The target was a Paenibacillus pullulanase, or possibly one domain of that enzyme. Its binding site lay across a set of strands and their adjoining loops.

Target sequence: MEFDYCELELHEPSGLLQISVGCRFVDEPNELYVIVLDAGEDGAVNRLQLMFNGMDCRYAFKAEESEAVLQYVRTSIAETEYASWFKNSLIYYDDNKK

Starting design, an 80-residue helical minibinder: SMMINNIRINLRYIQHMLEEHGPKGELMLEMLQRLLRVVEMFRSRLEEAGLRSPEVEEMIEELIEEIEELIEEAERAMRQ

Folding the sequences together gives this model.
């Protein structure tokens, strides 16, 4: 899984920071996927979805994939005005037991 | 709507890749054309469900224009 960029957008009605990560899989290098995360000010991540052409892929992230995404996000947000929001945590609560 | 926002996120990713790496043959054009078809399908489903409002129609038209602009940019880049 290769990460190409990260984009942040504050959804003011909910107070959640939407984080979008452009990614490619090694075996599909010509397909552009988006990983979407929602994070609160406390650094709690409560959405981790793989999207393709605007549609949910229902992808089950492996633990190493989830951690790689979060590490990329931590690096990316450190250069933004949101760095102080997530200084102490960017913790994914694995709701995939759903 | 969430669907329109998700499509716009994907469009911005495609735009980023076109700017950073160029058209990559027909690859970027094909991606944009697929995305346009998804938008048209979504518009059609909203119409069938009776959920098209003036506000939603405006959002869809703006998204189509953005996609069409990027298609033109990709086509120009392919001719370079």
């Amino acid at each position: 899984m290769e990460f190409d960029y990260c984009e942040l957008e504050l959804h003011e009605p909910s107070g959640l920071l939407q984080i979008s990560v452009g990614c490619r899989f090694v075996d599909e290098p010509n397909e552009l996927y988006v990983i979407v995360l929602d994070a609160g000010e406390d650094g709690a991540v409560n959405r981790l979805q793989l999207m393709f052409n605007g549609m949910d892929c229902r992808y089950a992230f492996k633990a190493e994939e989830s951690e790689a995404v979060l590490q990329y996000v931590r690096t990316s947000i450190a250069e933004t005005e949101y760095a102080s929001w997530f200084k102490n945590s960017l913790i994914y609560y694995d709701d995939n037991k759903k | 709507s969430m669907m329109i926002n998700n499509i716009r996120i994907n469009l911005r990713y495609i735009q980023h890749m076109l700017e950073e790496h160029g058209p990559k043959g027909e690859l970027m054009l094909e991606m944009l054309q697929r995305l346009l078809r998804v938008v048209e399908m979504f518009r059609s489903r909203l119409e069938e469900a009776g959920l098209r409002s003036p506000e939603v129609e405006e959002m869809i038209e703006e998204l189509i224009e953005e996609i069409e602009e990027l298609i033109e940019e990709a086509e120009r880049a392919m001719r370079q």

The binder's first helix ran from the target loop around G54, across V34, to the acidic D4, E7 and E9. Its second helix met target N30, E31, L32 and N53. All structures and binding outcomes here were computed, not measured. Each candidate was made from, and compared with, the incumbent, the best design up to that point.

The first candidate changed N to T at position 5, Y to L at 13 and M to L at 31. Predicted binding worsened greatly, and no reliable complex emerged. Binder Y13 had lain against the target strands, hydrogen bonding to D4 and the C23 backbone. Leucine's side chain can form neither bond, a plausible cause, though not an isolated one.

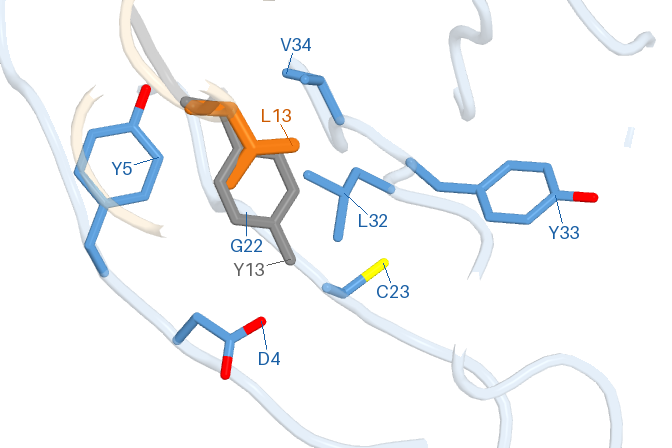
Y to L at 13, overlaid on the incumbent's pose near target D4 and C23, with the old side chain gray, the new orange and target residues blue. Throughout, dashed lines are the polar contacts of just the one model drawn; the description keeps to bonds found in a majority of the models.

Changing N to S at position 6, N to L at 10 and L to M at 27 was predicted to preserve affinity, and the incumbent stayed. Binder L10 exchanged a hydrogen bond to the target N53 backbone for nonpolar contact with V34, while S6 retained target G54 but lost M51. Gains and losses may have balanced.

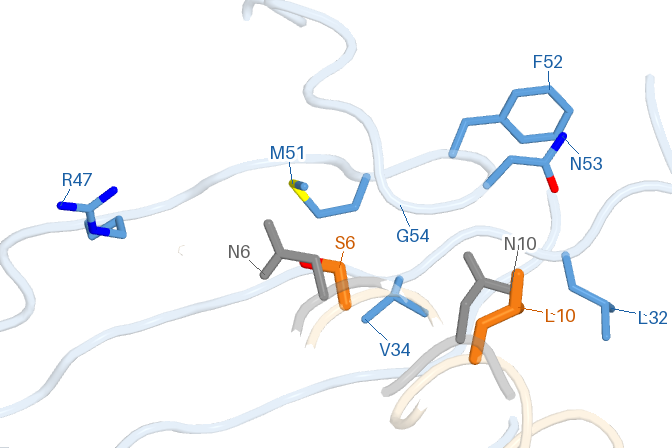
N to L at 10 and N to S at 6, beside target V34, M51, N53 and G54.

With N to Q at position 5, Y to R at 13 and V to G at 38, modelled binding fell far behind the incumbent's, with no dependable pose. Binder N5 and V38 had only grazed the target. Flexible arginine probably replaced the tyrosine ring poorly, and glycine may have loosened the second helix.

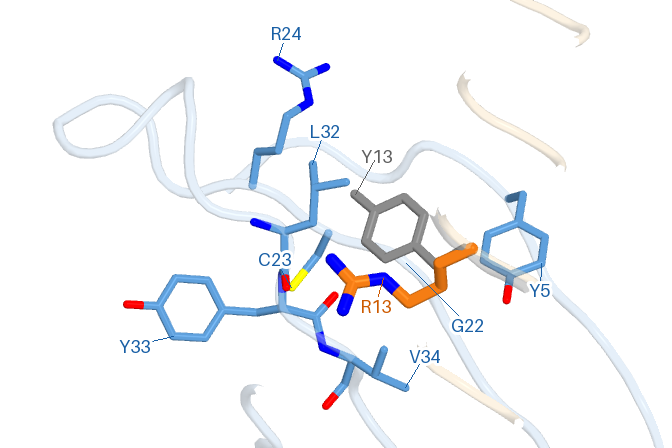
Y to R at 13, overlaid on the incumbent's pose near target Y5, C23 and R24.

For M to N at position 3, Y to F at 13 and H to R at 16, the predicted verdict was much weaker binding. The binder could not be placed with confidence. Phenylalanine lacks the hydroxyl behind Y13's hydrogen bonds, but binder M3 and H16 had also made contacts, with target M55 and Y5 respectively.

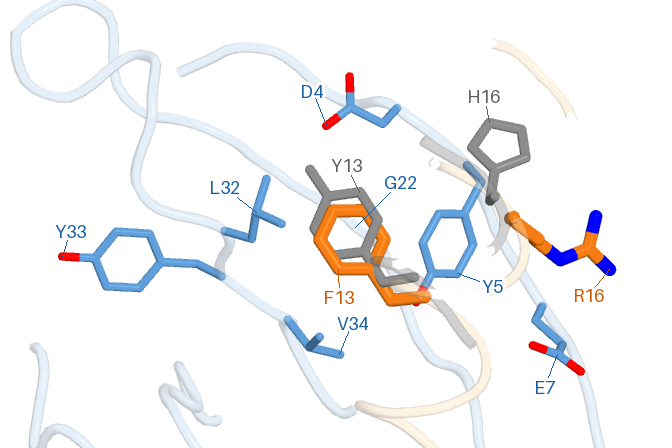
Y to F at 13 and H to R at 16, beside target D4, Y5 and L32.

Changing I to N at position 7, M to K at 17, L to E at 27 and M to W at 31 was expected to reduce affinity sharply, and left the pose uncertain. Binder M17, L27 and M31 had together covered target N30 and L32. Charges and a bulky ring may have disrupted that cover.

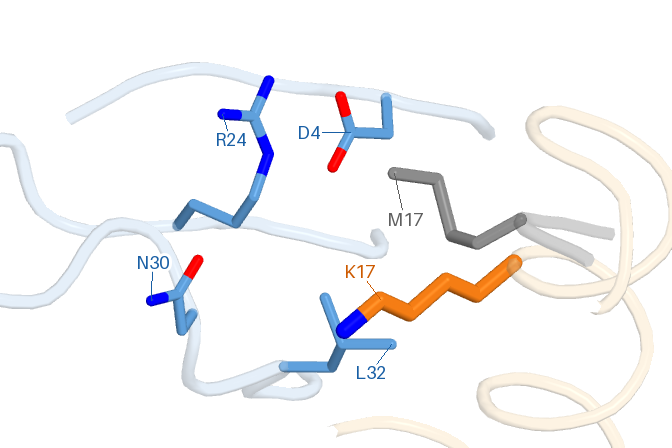
M to K at 17, overlaid on the incumbent's pose near target D4, R24 and L32.

The candidate with R to K at position 12, Y to F at 13 and L to E at 27 trailed far behind in computed binding and yielded no trustworthy complex. Although still positive, lysine may not have reproduced binder R12's salt bridges to target E7 and E9. The missing hydroxyl and the charge near target N30 were also suspects.

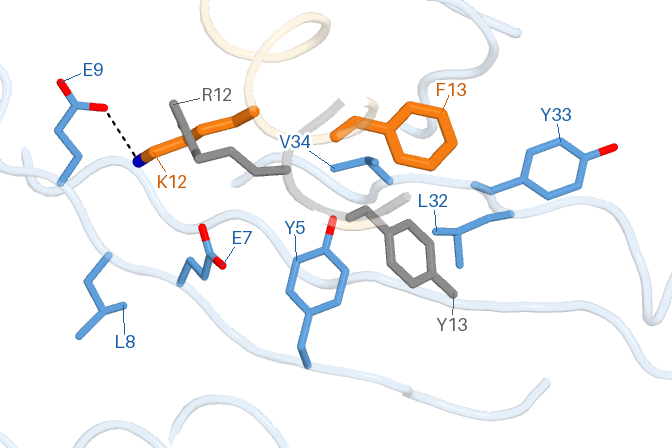
Y to F at 13 and R to K at 12, beside target Y5, E7 and E9.

After I to L at position 9, N to E at 10, L to I at 27 and M to I at 31, predicted binding improved, and all four changes were carried forward. Binder E10 kept the hydrogen bond to the target N53 backbone, while L9 only brushed the strands. Binder I27 stayed on target N30, and binder M28 joined I31 against target L32 as binder M17 left it. A better fit around that leucine may have helped.

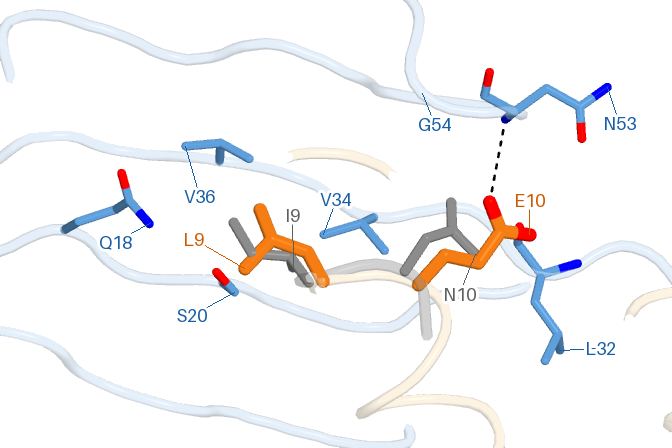
N to E at 10 and I to L at 9, beside target S20, V34 and N53.

Changing E to S at position 10, Y to V at 13, I to A at 14 and I to V at 31 was predicted to cut affinity severely, with no credible pose. Every side chain shrank, probably leaving gaps over target L32 and where the tyrosine ring had been.

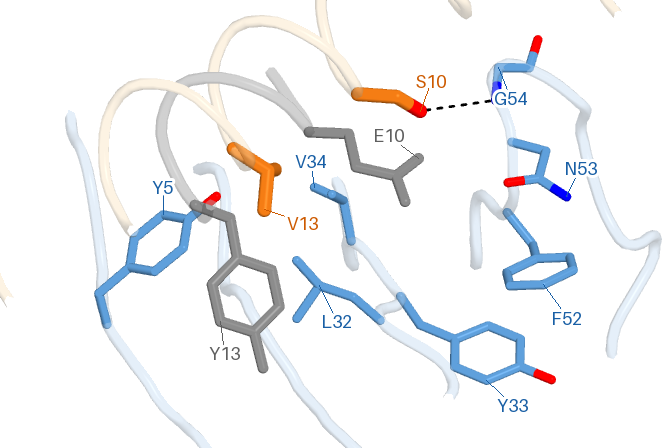
Y to V at 13 and E to S at 10, beside target Y5, L32 and N53.

With N to F at position 6, L to M at 9, R to H at 12 and R to F at 34, modelled binding lagged far behind, and the complex was unresolved. Binder R12 and R34 had formed salt bridges with target E7 and E31 respectively. Losing those charges may have hurt, as may adding a ring beside target G54.

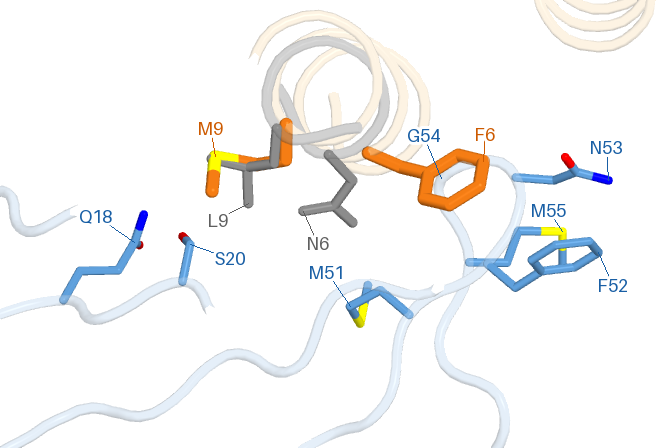
N to F at 6 and L to M at 9, overlaid on the incumbent's pose near target S20, M51 and G54.

For I to M at position 7, I to H at 27 and I to V at 31, predicted binding held steady, and the incumbent remained. Binder M7 reached target N53 and H27 hydrogen bonded to the target N30 backbone, but the shorter V31 drew back from target L32, perhaps cancelling those gains.

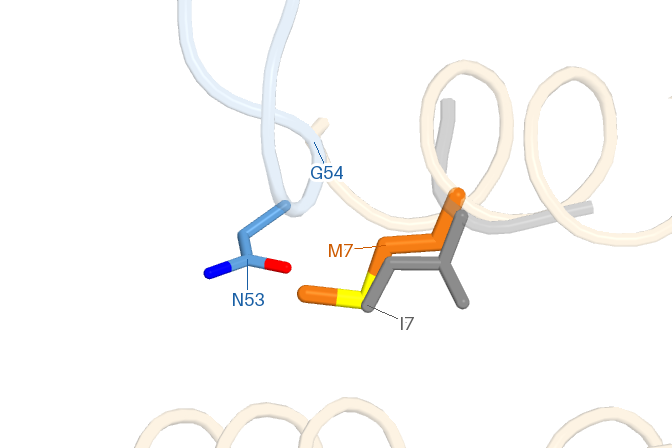
I to M at 7, beside target N53 and G54.

Changing M to F at position 3, N to G at 6 and V to I at 38 was predicted to enhance affinity, giving a new incumbent. Binder F3 rested on target G54, whereas methionine had met M55, and G6 gave up a hydrogen bond to the G54 backbone. Binder I38 and I7 now pressed against target N53. Less bulk at 6 and more at 3 and 38 may have seated this target loop more snugly.

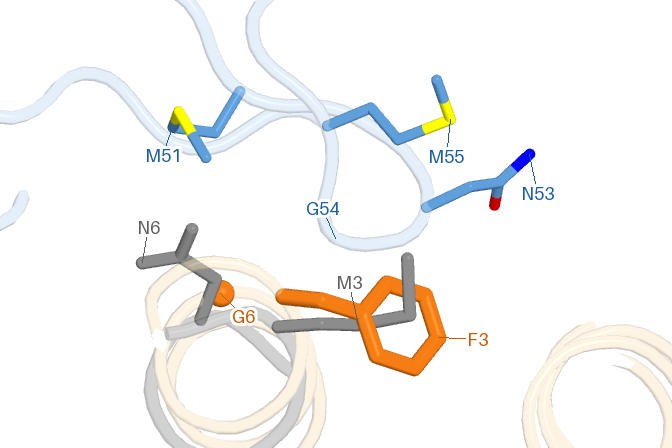
M to F at 3 and N to G at 6, beside target M51, G54 and M55.

With M to P at position 2, I to M at 7 and Q to R at 15, computed binding resembled the incumbent's, and nothing was kept. Contacts at these positions scarcely changed: binder P2 skimmed target G54, M7 lay on target N53 and G54, and R15 had no lasting partner. Binder E10 lost its hydrogen bond without evident net cost.

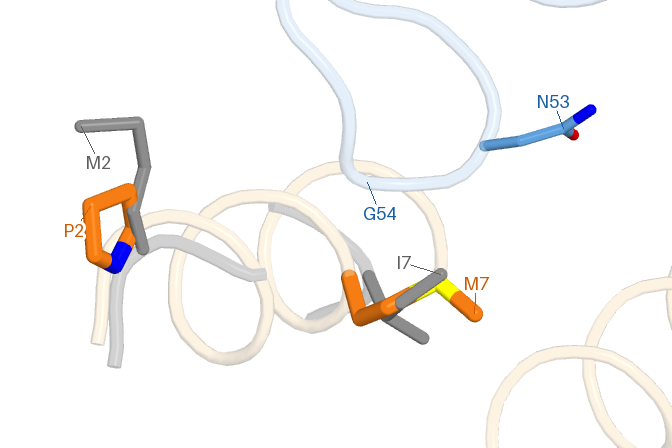
I to M at 7 and M to P at 2, beside target N53 and G54.

After F to M at position 3, H to W at 16, E to K at 20 and M to P at 28, predicted binding worsened. Binder W16 still met target Y5 but lost histidine's hydrogen bond to the D4 backbone. Positions 3 and 28 let go of target G54 and L32, and proline may also have distorted the second helix.

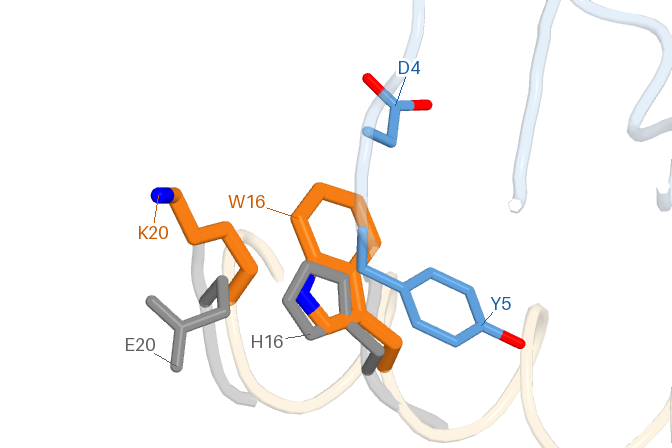
H to W at 16 and E to K at 20, with target D4 and Y5.

Changing L to H at position 9, R to G at 12 and R to S at 34 was expected to lower affinity greatly, and produced no reliable pose. The changes removed the salt-bridge partners of target E7, E9 and E31 and put a polar ring where leucine had met target V34. Any of these could have contributed.

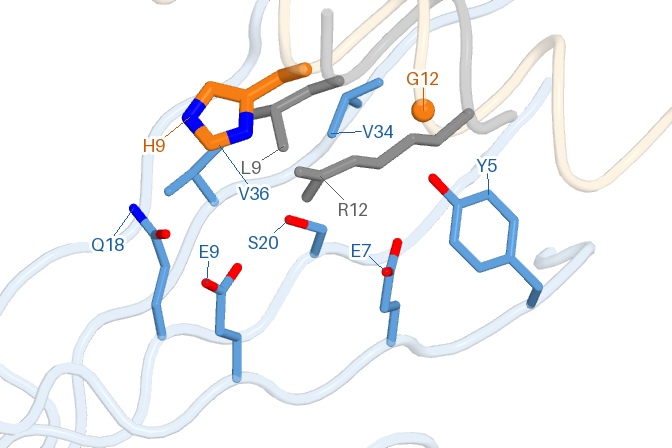
L to H at 9 and R to G at 12, beside target E7, E9 and V34.

The candidate with Q to R at position 15, P to M at 23 and M to Q at 59 surpassed the incumbent in modelled binding and replaced it. M23 reached from a binder loop to target L32, which proline had not done. This hydrophobic contact was the likeliest cause, since binder R15 and Q59 made no stable target contact, although indirect effects remained possible.

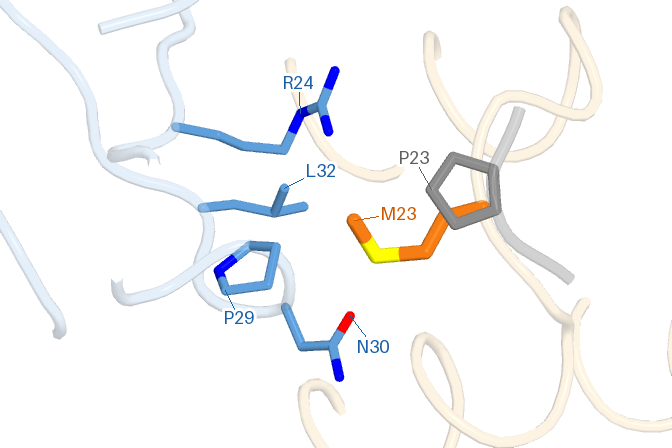
P to M at 23, beside target P29, N30 and L32.

For G to L at position 6, E to Y at 10, R to V at 12 and M to Y at 23, the predicted verdict was far weaker binding. Binder L6 and Y10 added contacts, including a hydrogen bond from Y10 to the target L32 backbone. However, V12 lost the salt bridge to target E9, Y23 left L32 for P29, and binder F3 and I7 lost target G54 and N53 respectively. The added bulk may have displaced more useful contacts.

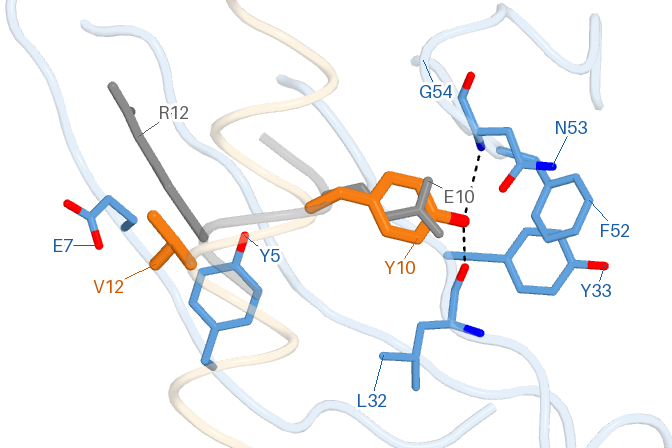
E to Y at 10 and R to V at 12, beside target Y5, L32 and N53.

Changing M to L at position 17, M to N at 28 and I to Q at 31 was predicted to reduce affinity steeply. Binder N28 and Q31 both lost target L32. Binder L17 moved onto it and Q31 hydrogen bonded to target N30, apparently too little to replace the second helix's hydrophobic cover.

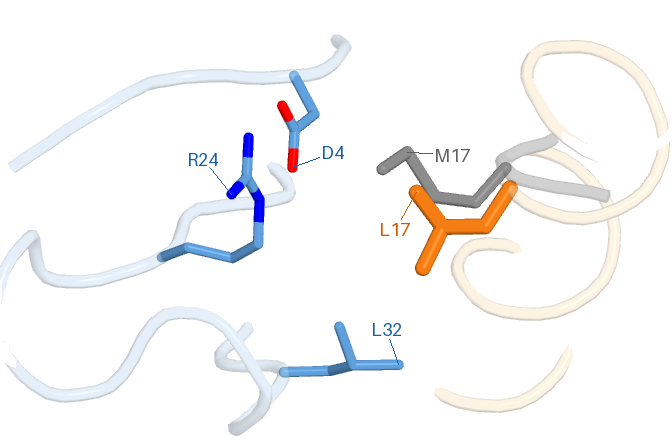
M to L at 17, beside target D4, R24 and L32.

With M to R at position 2, I to M at 7 and E to K at 10, computed binding trailed the incumbent's. Binder R2 lost target M51, while K10 hydrogen bonded to target N53 and the L32 backbone, and binder R34 lost its own bond to N53. M7 had appeared in neutral candidates, so the new positive charges were the likelier cause.

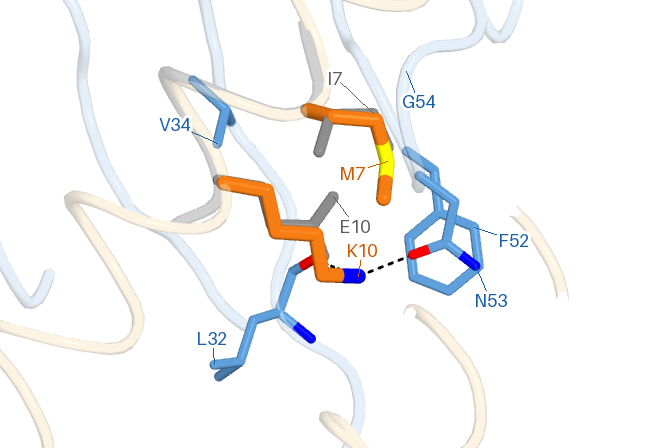
E to K at 10 and I to M at 7, beside target L32, N53 and G54.

The best design overall was the candidate that added R15, M23 and Q59 to the previously retained F3, G6, L9, E10, I27, I31 and I38. Its interface was modelled with confidence, and its predicted binding was far better than the starting design's.

Final sequence: SMFINGIRLELRYIRHMLEEHGMKGEIMLEILQRLLRIVEMFRSRLEEAGLRSPEVEEQIEELIEEIEELIEEAERAMRQ

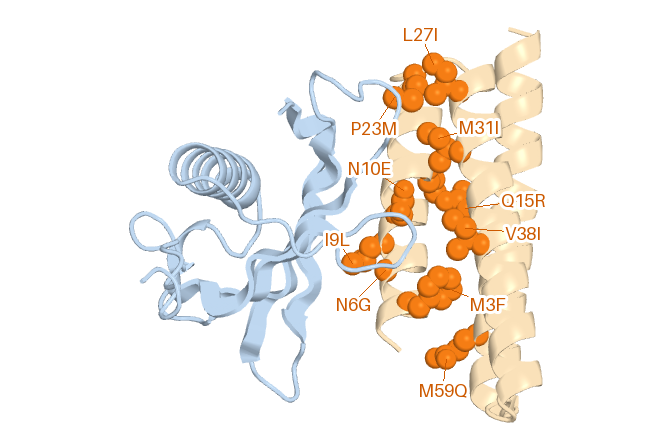
The whole final complex, with the target pale blue, the binder pale orange and side chains that differ from the start as orange spheres.

The predictions favored a binder anchored by tyrosine at 13, its ring on the target strands and its hydroxyl bonded to D4 and the C23 backbone, with histidine at 16 alongside. They also favored arginines at 12 and 34 facing target glutamates, nonpolar side chains at 23, 28 and 31 around target L32, and hydrophobic residues at 3, 7 and 38 against target N53 and G54, with a small residue at 6. Positions 10 and 27 accepted several side chains. Because changes always came in groups, these preferences were inferences. The choices to avoid were replacing binder Y13, even with phenylalanine, removing those arginines, crowding 6 and 10 with large side chains, and placing charges at 17 and 27, proline at 28 or polar residues at 28 and 31.